# Side-chain swaps in a minibinder against a YraN family protein

The target is a YraN family protein from Bacteria candidate phyla.

Target sequence: MAISLKQKGYQSENLVKDHYLNLGYRFLHANRTIPGGEIDLIFESDSELVFIEVKTVDHTEDLENYITKSKLKALERSVESYITKYPTSKDLRIDVAFLQQGKIIEIYENITNT

Starting binder sequence: MTADELINAFRVAVAMLRFRLANRGASAEERRAAARALVDAYLERVGDFSPEDRRRILEELRRGGRRIAAGPTRRPRR

All structures and outcomes described here are computed rather than measured, and real binding may differ.

## 1. Arg77→Asn

Binder Arg77, in the C-terminal loop, forms a salt bridge with target Glu109 but lies near the target's like-charged Arg93. With asparagine, predicted affinity is essentially unchanged, and the starting sequence remains the working design. Asn77 hydrogen-bonds to Glu109, so lost attraction and relieved repulsion may roughly cancel.

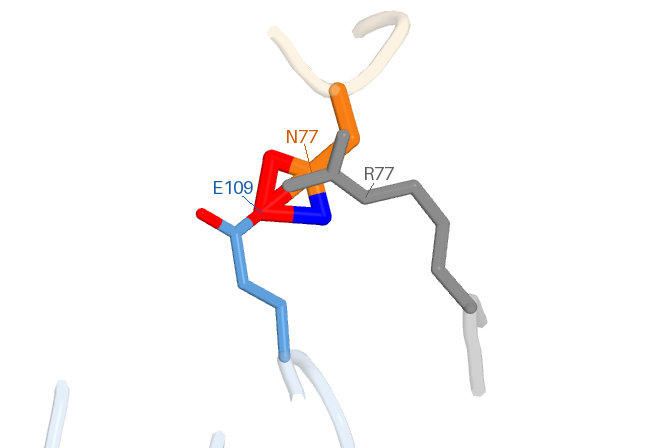
Arg77→Asn, with the old side chain in gray, the new one in orange and target Glu109 in blue. Dashes in these pictures mark polar contacts in a single prediction; some don't hold up in repeat predictions, and the text doesn't count them.

## 2. Phe19→Val

Phe19, on the binder's first helix, rests against target Glu76, Leu92 and Ile94. Valine is computed to be strongly unfavorable. The model finds no reliable placement for this variant; a short, branched side chain probably cannot reach the nonpolar patch.

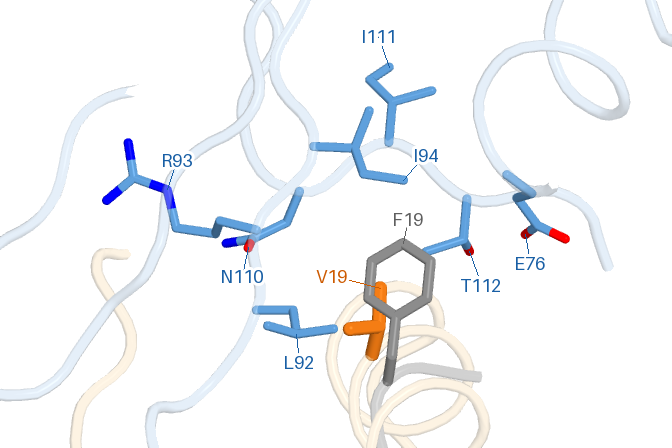
Phe19→Val, with target residues including Glu76, Leu92 and Ile94.

## 3. Phe19→Asn

The same binder ring, lying on target Glu76, Leu92 and Ile94, now gives way to an amide. Predicted affinity falls sharply. The bound arrangement is uncertain, but asparagine seems too short and polar to cover leucine and isoleucine.

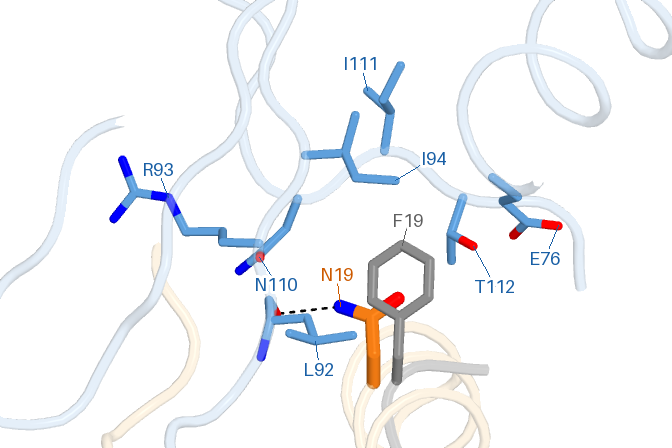
Phe19→Asn among target Glu76, Leu92, Ile94 and their neighbors.

## 4. Arg78→Lys

The binder's last residue, Arg78, only grazes target Glu109. The calculation is indifferent to lysine, and the swap is not kept. Lys78 is equally peripheral, which may explain the tolerance. Elsewhere, binder Thr73 loses its backbone hydrogen bond to target Asp91, while binder Arg77 is no longer near target Arg93.

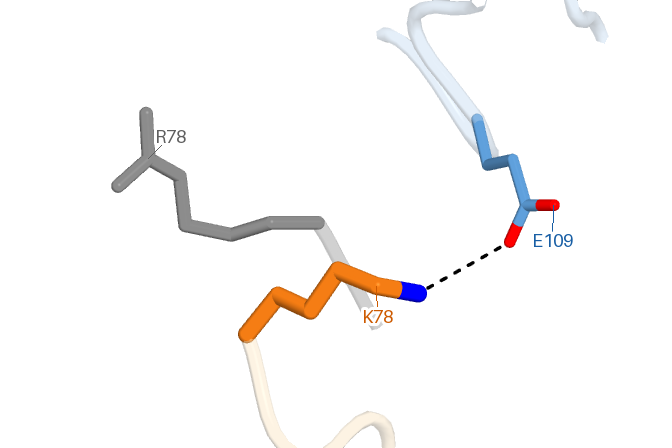
Arg78→Lys near target Glu109, with the old binder laid onto the new pose.

## 5. Phe19→Lys

Lysine replaces binder Phe19 opposite target Glu76, Leu92 and Ile94. By the model, this variant is much less likely to bind, and no dependable complex emerges. Lysine has length and could in principle pair with Glu76, but its charge is presumably costly beside the nonpolar residues.

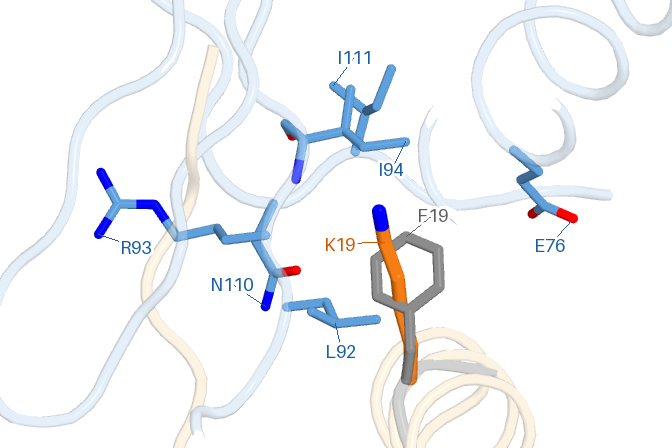
Phe19→Lys laid onto the earlier pose, near target Glu76, Leu92 and Ile94.

## 6. Ala15→Gln

Ala15, on the binder's first helix, makes only glancing contact with target Ile83 and Leu92. Glutamine is favored by the calculation and enters the working design.

Gln15 lies against target Ile83 and Ser89 and hydrogen-bonds to the backbone of target Thr88 and Lys90. Its amide probably helps by reaching loop backbone groups that a methyl cannot engage. Binder Arg77 also loses its proximity to target Arg93.

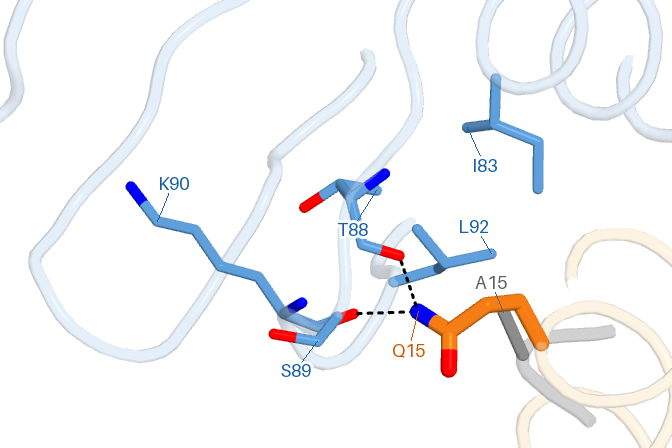
Ala15→Gln with target Ile83, Thr88, Ser89, Lys90 and Leu92.

## 7. Asn23→Phe

Farther along the first helix, binder Asn23 touches target Thr112. Predicted affinity is far lower with phenylalanine, so asparagine stays. The ring spreads over target Asn110, Ile111 and Thr112, while binder Gln15 loses contact with target Ile83. Bulk at this largely polar site may disturb the seating of the helix.

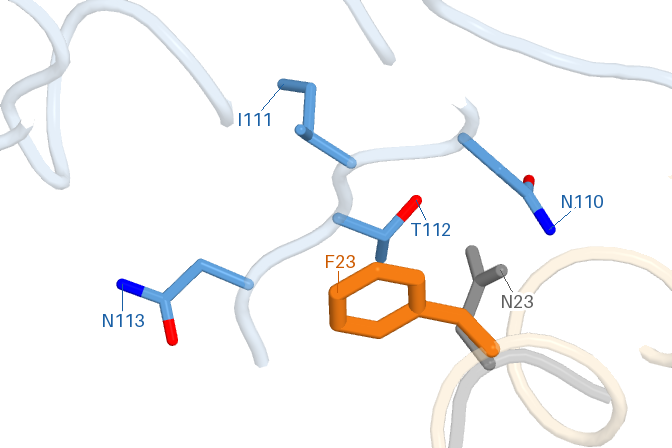
Asn23→Phe beside target Asn110, Ile111, Thr112 and Asn113.

## 8. Phe19→Asn

This swap recurs with Gln15 in the binder, where Phe19 still meets target Glu76, Leu92 and Ile94. The calculation heavily disfavors it and yields no trustworthy pose. The hydrogen bonds of Gln15 apparently cannot make up for lost nonpolar contact.

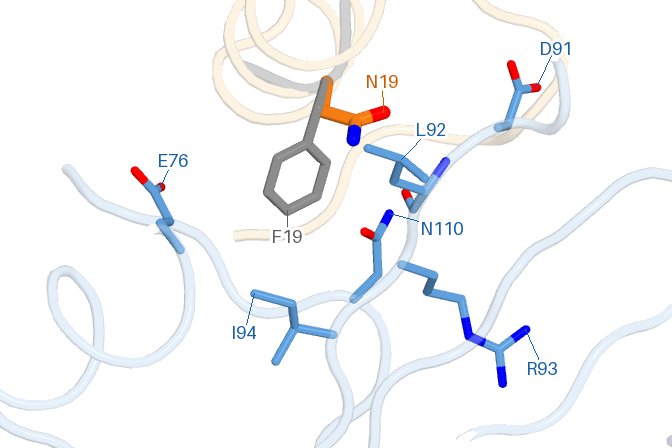
Phe19→Asn laid onto the earlier pose, with target residues including Glu76, Leu92 and Ile94.

## 9. Val12→Arg

Val12, on the binder's first helix, nestles against Glu80, Ile83 and Thr84 of a target helix. With arginine, predicted affinity falls steeply. Arg12 retains only Thr84, forming no salt bridge with Glu80, and binder Gln15 loses touch with Ile83. The site seems to suit a compact nonpolar group better than a long charged one.

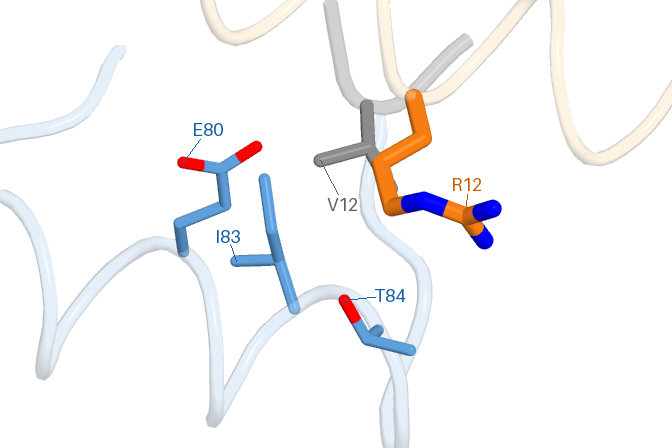
Val12→Arg opposite target Glu80, Ile83 and Thr84.

## 10. Arg20→Trp

Binder Arg20, also on the first helix, forms a salt bridge with target Glu76. Tryptophan is computed to be highly unfavorable. The model cannot settle on a bound structure, so lost charge pairing and added bulk both remain possible causes.

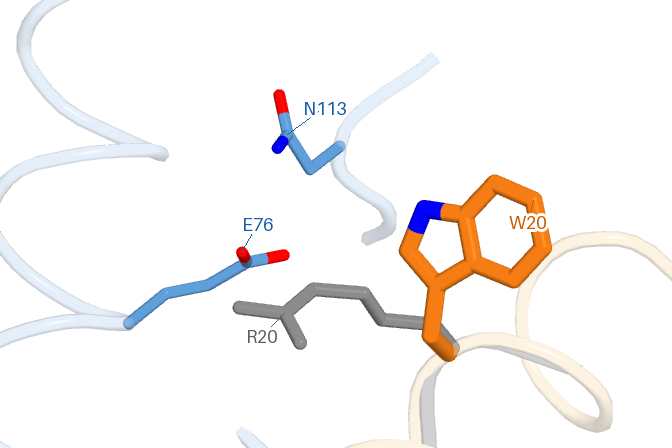
Arg20→Trp laid onto the earlier pose, near target Glu76 and Asn113.

## 11. Phe19→Met

Methionine takes the place of binder Phe19 against target Glu76, Leu92 and Ile94. Predicted affinity holds about level, and the working design keeps phenylalanine.

Met19 gives up Glu76 but still covers Leu92 and Ile94. Binder Asn23 gains contact with target Asn110 and a hydrogen bond to the backbone of target Ile111. Set beside valine, asparagine and lysine, this suggests that reach and nonpolar character matter more here than aromaticity.

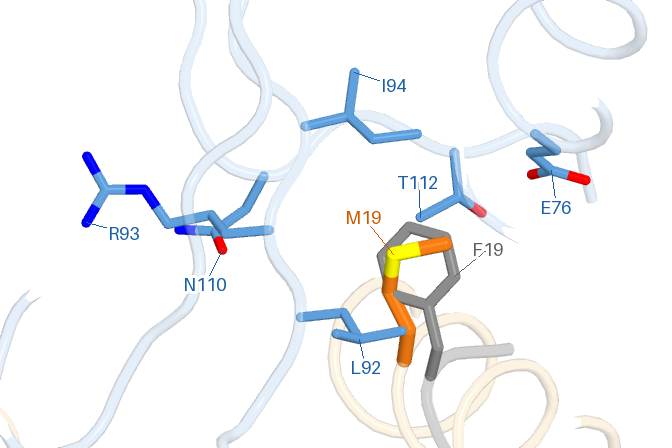
Phe19→Met with target Glu76, Leu92, Ile94 and nearby residues.

## 12. Arg78→Gln

In the working design, the binder's terminal Arg78 has no lasting contact with the target. Glutamine is computed to be roughly neutral and is not adopted. It finds no steady partner either, consistent with a position outside the interface.

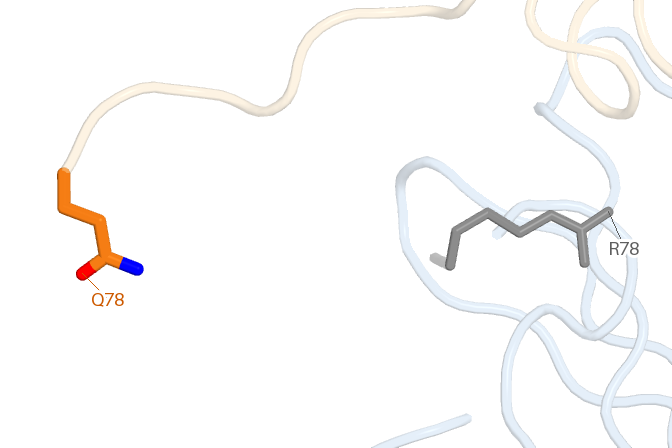
Arg78→Gln, with no target residue close enough to be drawn.

## 13. Asn8→His

Asn8, early in the binder's first helix, lacks a consistent partner on the target. With histidine, predicted affinity rises, and the swap joins Gln15 in the working design.

His8 leans on target Thr84 and hydrogen-bonds to its backbone. Elsewhere, binder Phe19 gains contact with target Thr112, binder Arg67 settles against target Ser89, and the backbones of binder Asn23 and target Thr114 form a hydrogen bond. The imidazole may anchor this end of the helix and so improve the fit farther along.

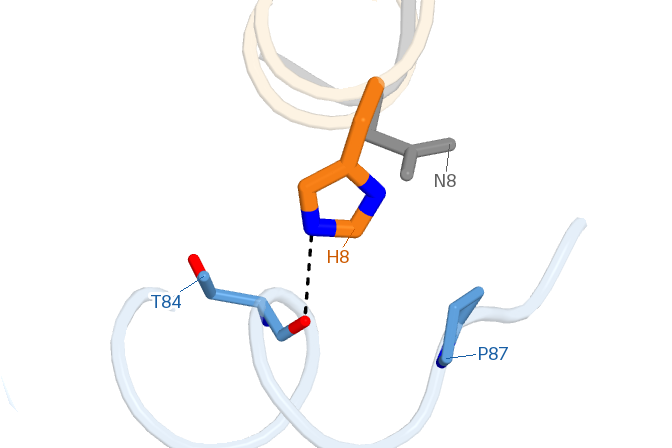
Asn8→His beside target Thr84 and Pro87.

## 14. Asn23→Thr

Binder Asn23 now touches and hydrogen-bonds to target Thr112, while its backbone bonds to target Thr114. The threonine variant is less likely to bind, by the model, and is set aside.

Thr23 contacts target Thr112 and Asn113 without those hydrogen bonds. Binder Phe19 loses Thr112, although binder Met16 gains target Glu76. Polarity alone seems insufficient, perhaps because branched threonine lacks the amide's geometry.

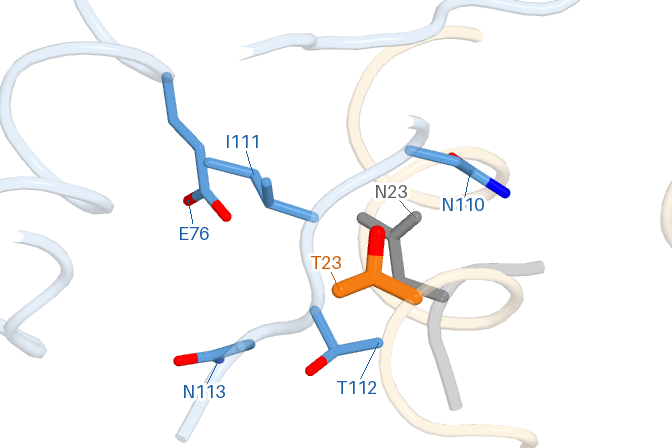
Asn23→Thr with target Glu76 and Asn110 through Asn113.

## 15. Asn23→Phe

Phenylalanine again replaces binder Asn23, this time with the hydrogen bonds to target Thr112 and Thr114 established. The calculation strongly disfavors the swap. Phe23 meets target Leu72 and Thr112 but preserves none of those bonds, and the added nonpolar contact appears to be a poor exchange.

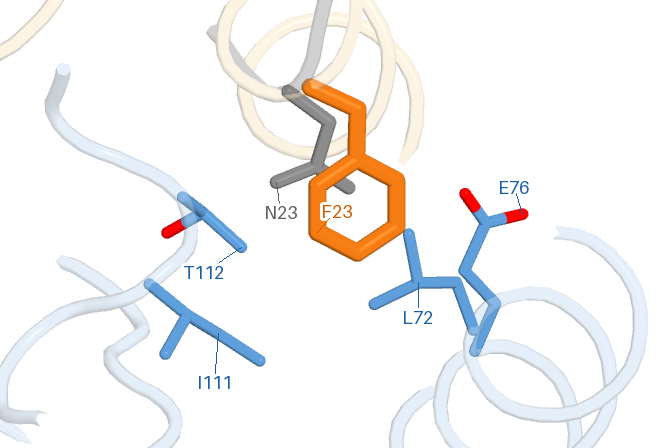
Asn23→Phe near target Leu72, Glu76, Ile111 and Thr112, with the old binder laid onto the new pose.

## 16. His8→Glu

Binder His8 sits against target Thr84 and hydrogen-bonds to its backbone. Predicted affinity is much lower with glutamate, and histidine is retained.

Glu8 scarcely reaches Thr84. Binder Asn23 gains a hydrogen bond to target Asn110 but loses its backbone pairing with target Thr114. One plausible reason is that a carboxylate, unlike histidine, cannot donate a hydrogen bond to a backbone carbonyl; the original asparagine can donate but may fall short.

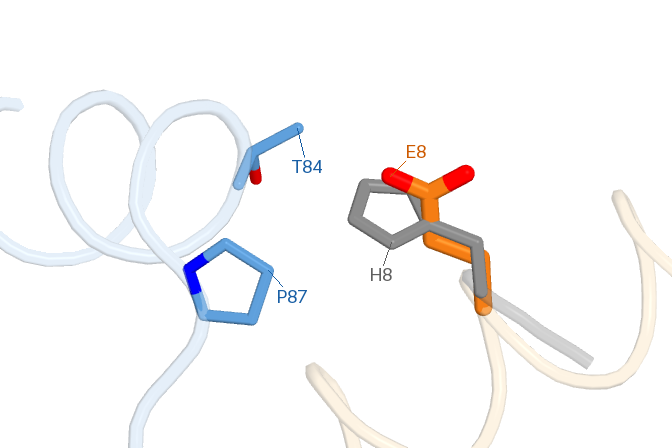
His8→Glu beside target Thr84 and Pro87.

## The final design and what the target wants

The best design overall carries Asn8→His/Ala15→Gln. Its predicted affinity is far higher than that of the starting binder, and its interface is modelled with confidence.

Final binder sequence: MTADELIHAFRVAVQMLRFRLANRGASAEERRAAARALVDAYLERVGDFSPEDRRRILEELRRGGRRIAAGPTRRPRR

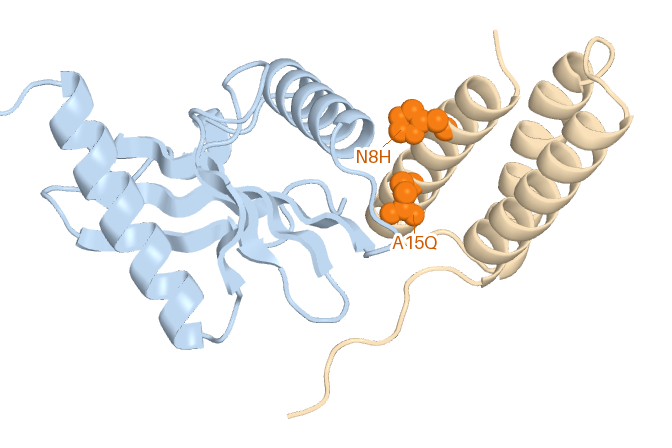
The final complex, with the target in pale blue, the binder in pale orange and the changed side chains, His8 and Gln15, as orange spheres.

The predictions favor a first helix with a nonpolar center. Binder position 19 calls for a long hydrophobic side chain, phenylalanine or methionine, over target Leu92 and Ile94. Compact valine suits binder position 12, against target Ile83 and Thr84.

Around that center, the model prefers well-placed hydrogen bonds, often to the target's backbone: binder His8 to target Thr84, binder Gln15 to target Thr88 and Lys90, and binder Asn23 to target Thr112 and Thr114. Other contacts are present but untested by swaps: binder Met16 with target Glu80 and Ile83, binder Arg18 and Thr73 with target Asp91, and binder Arg67 with target Ser89.

In the binder, the predictions argue against short or charged residues at 19, arginine at 12, glutamate at 8, and threonine or phenylalanine at 23. They also favor arginine over tryptophan at 20, although its salt bridge is not among the final contacts. The swaps tried at tail positions 77 and 78 make little computed difference.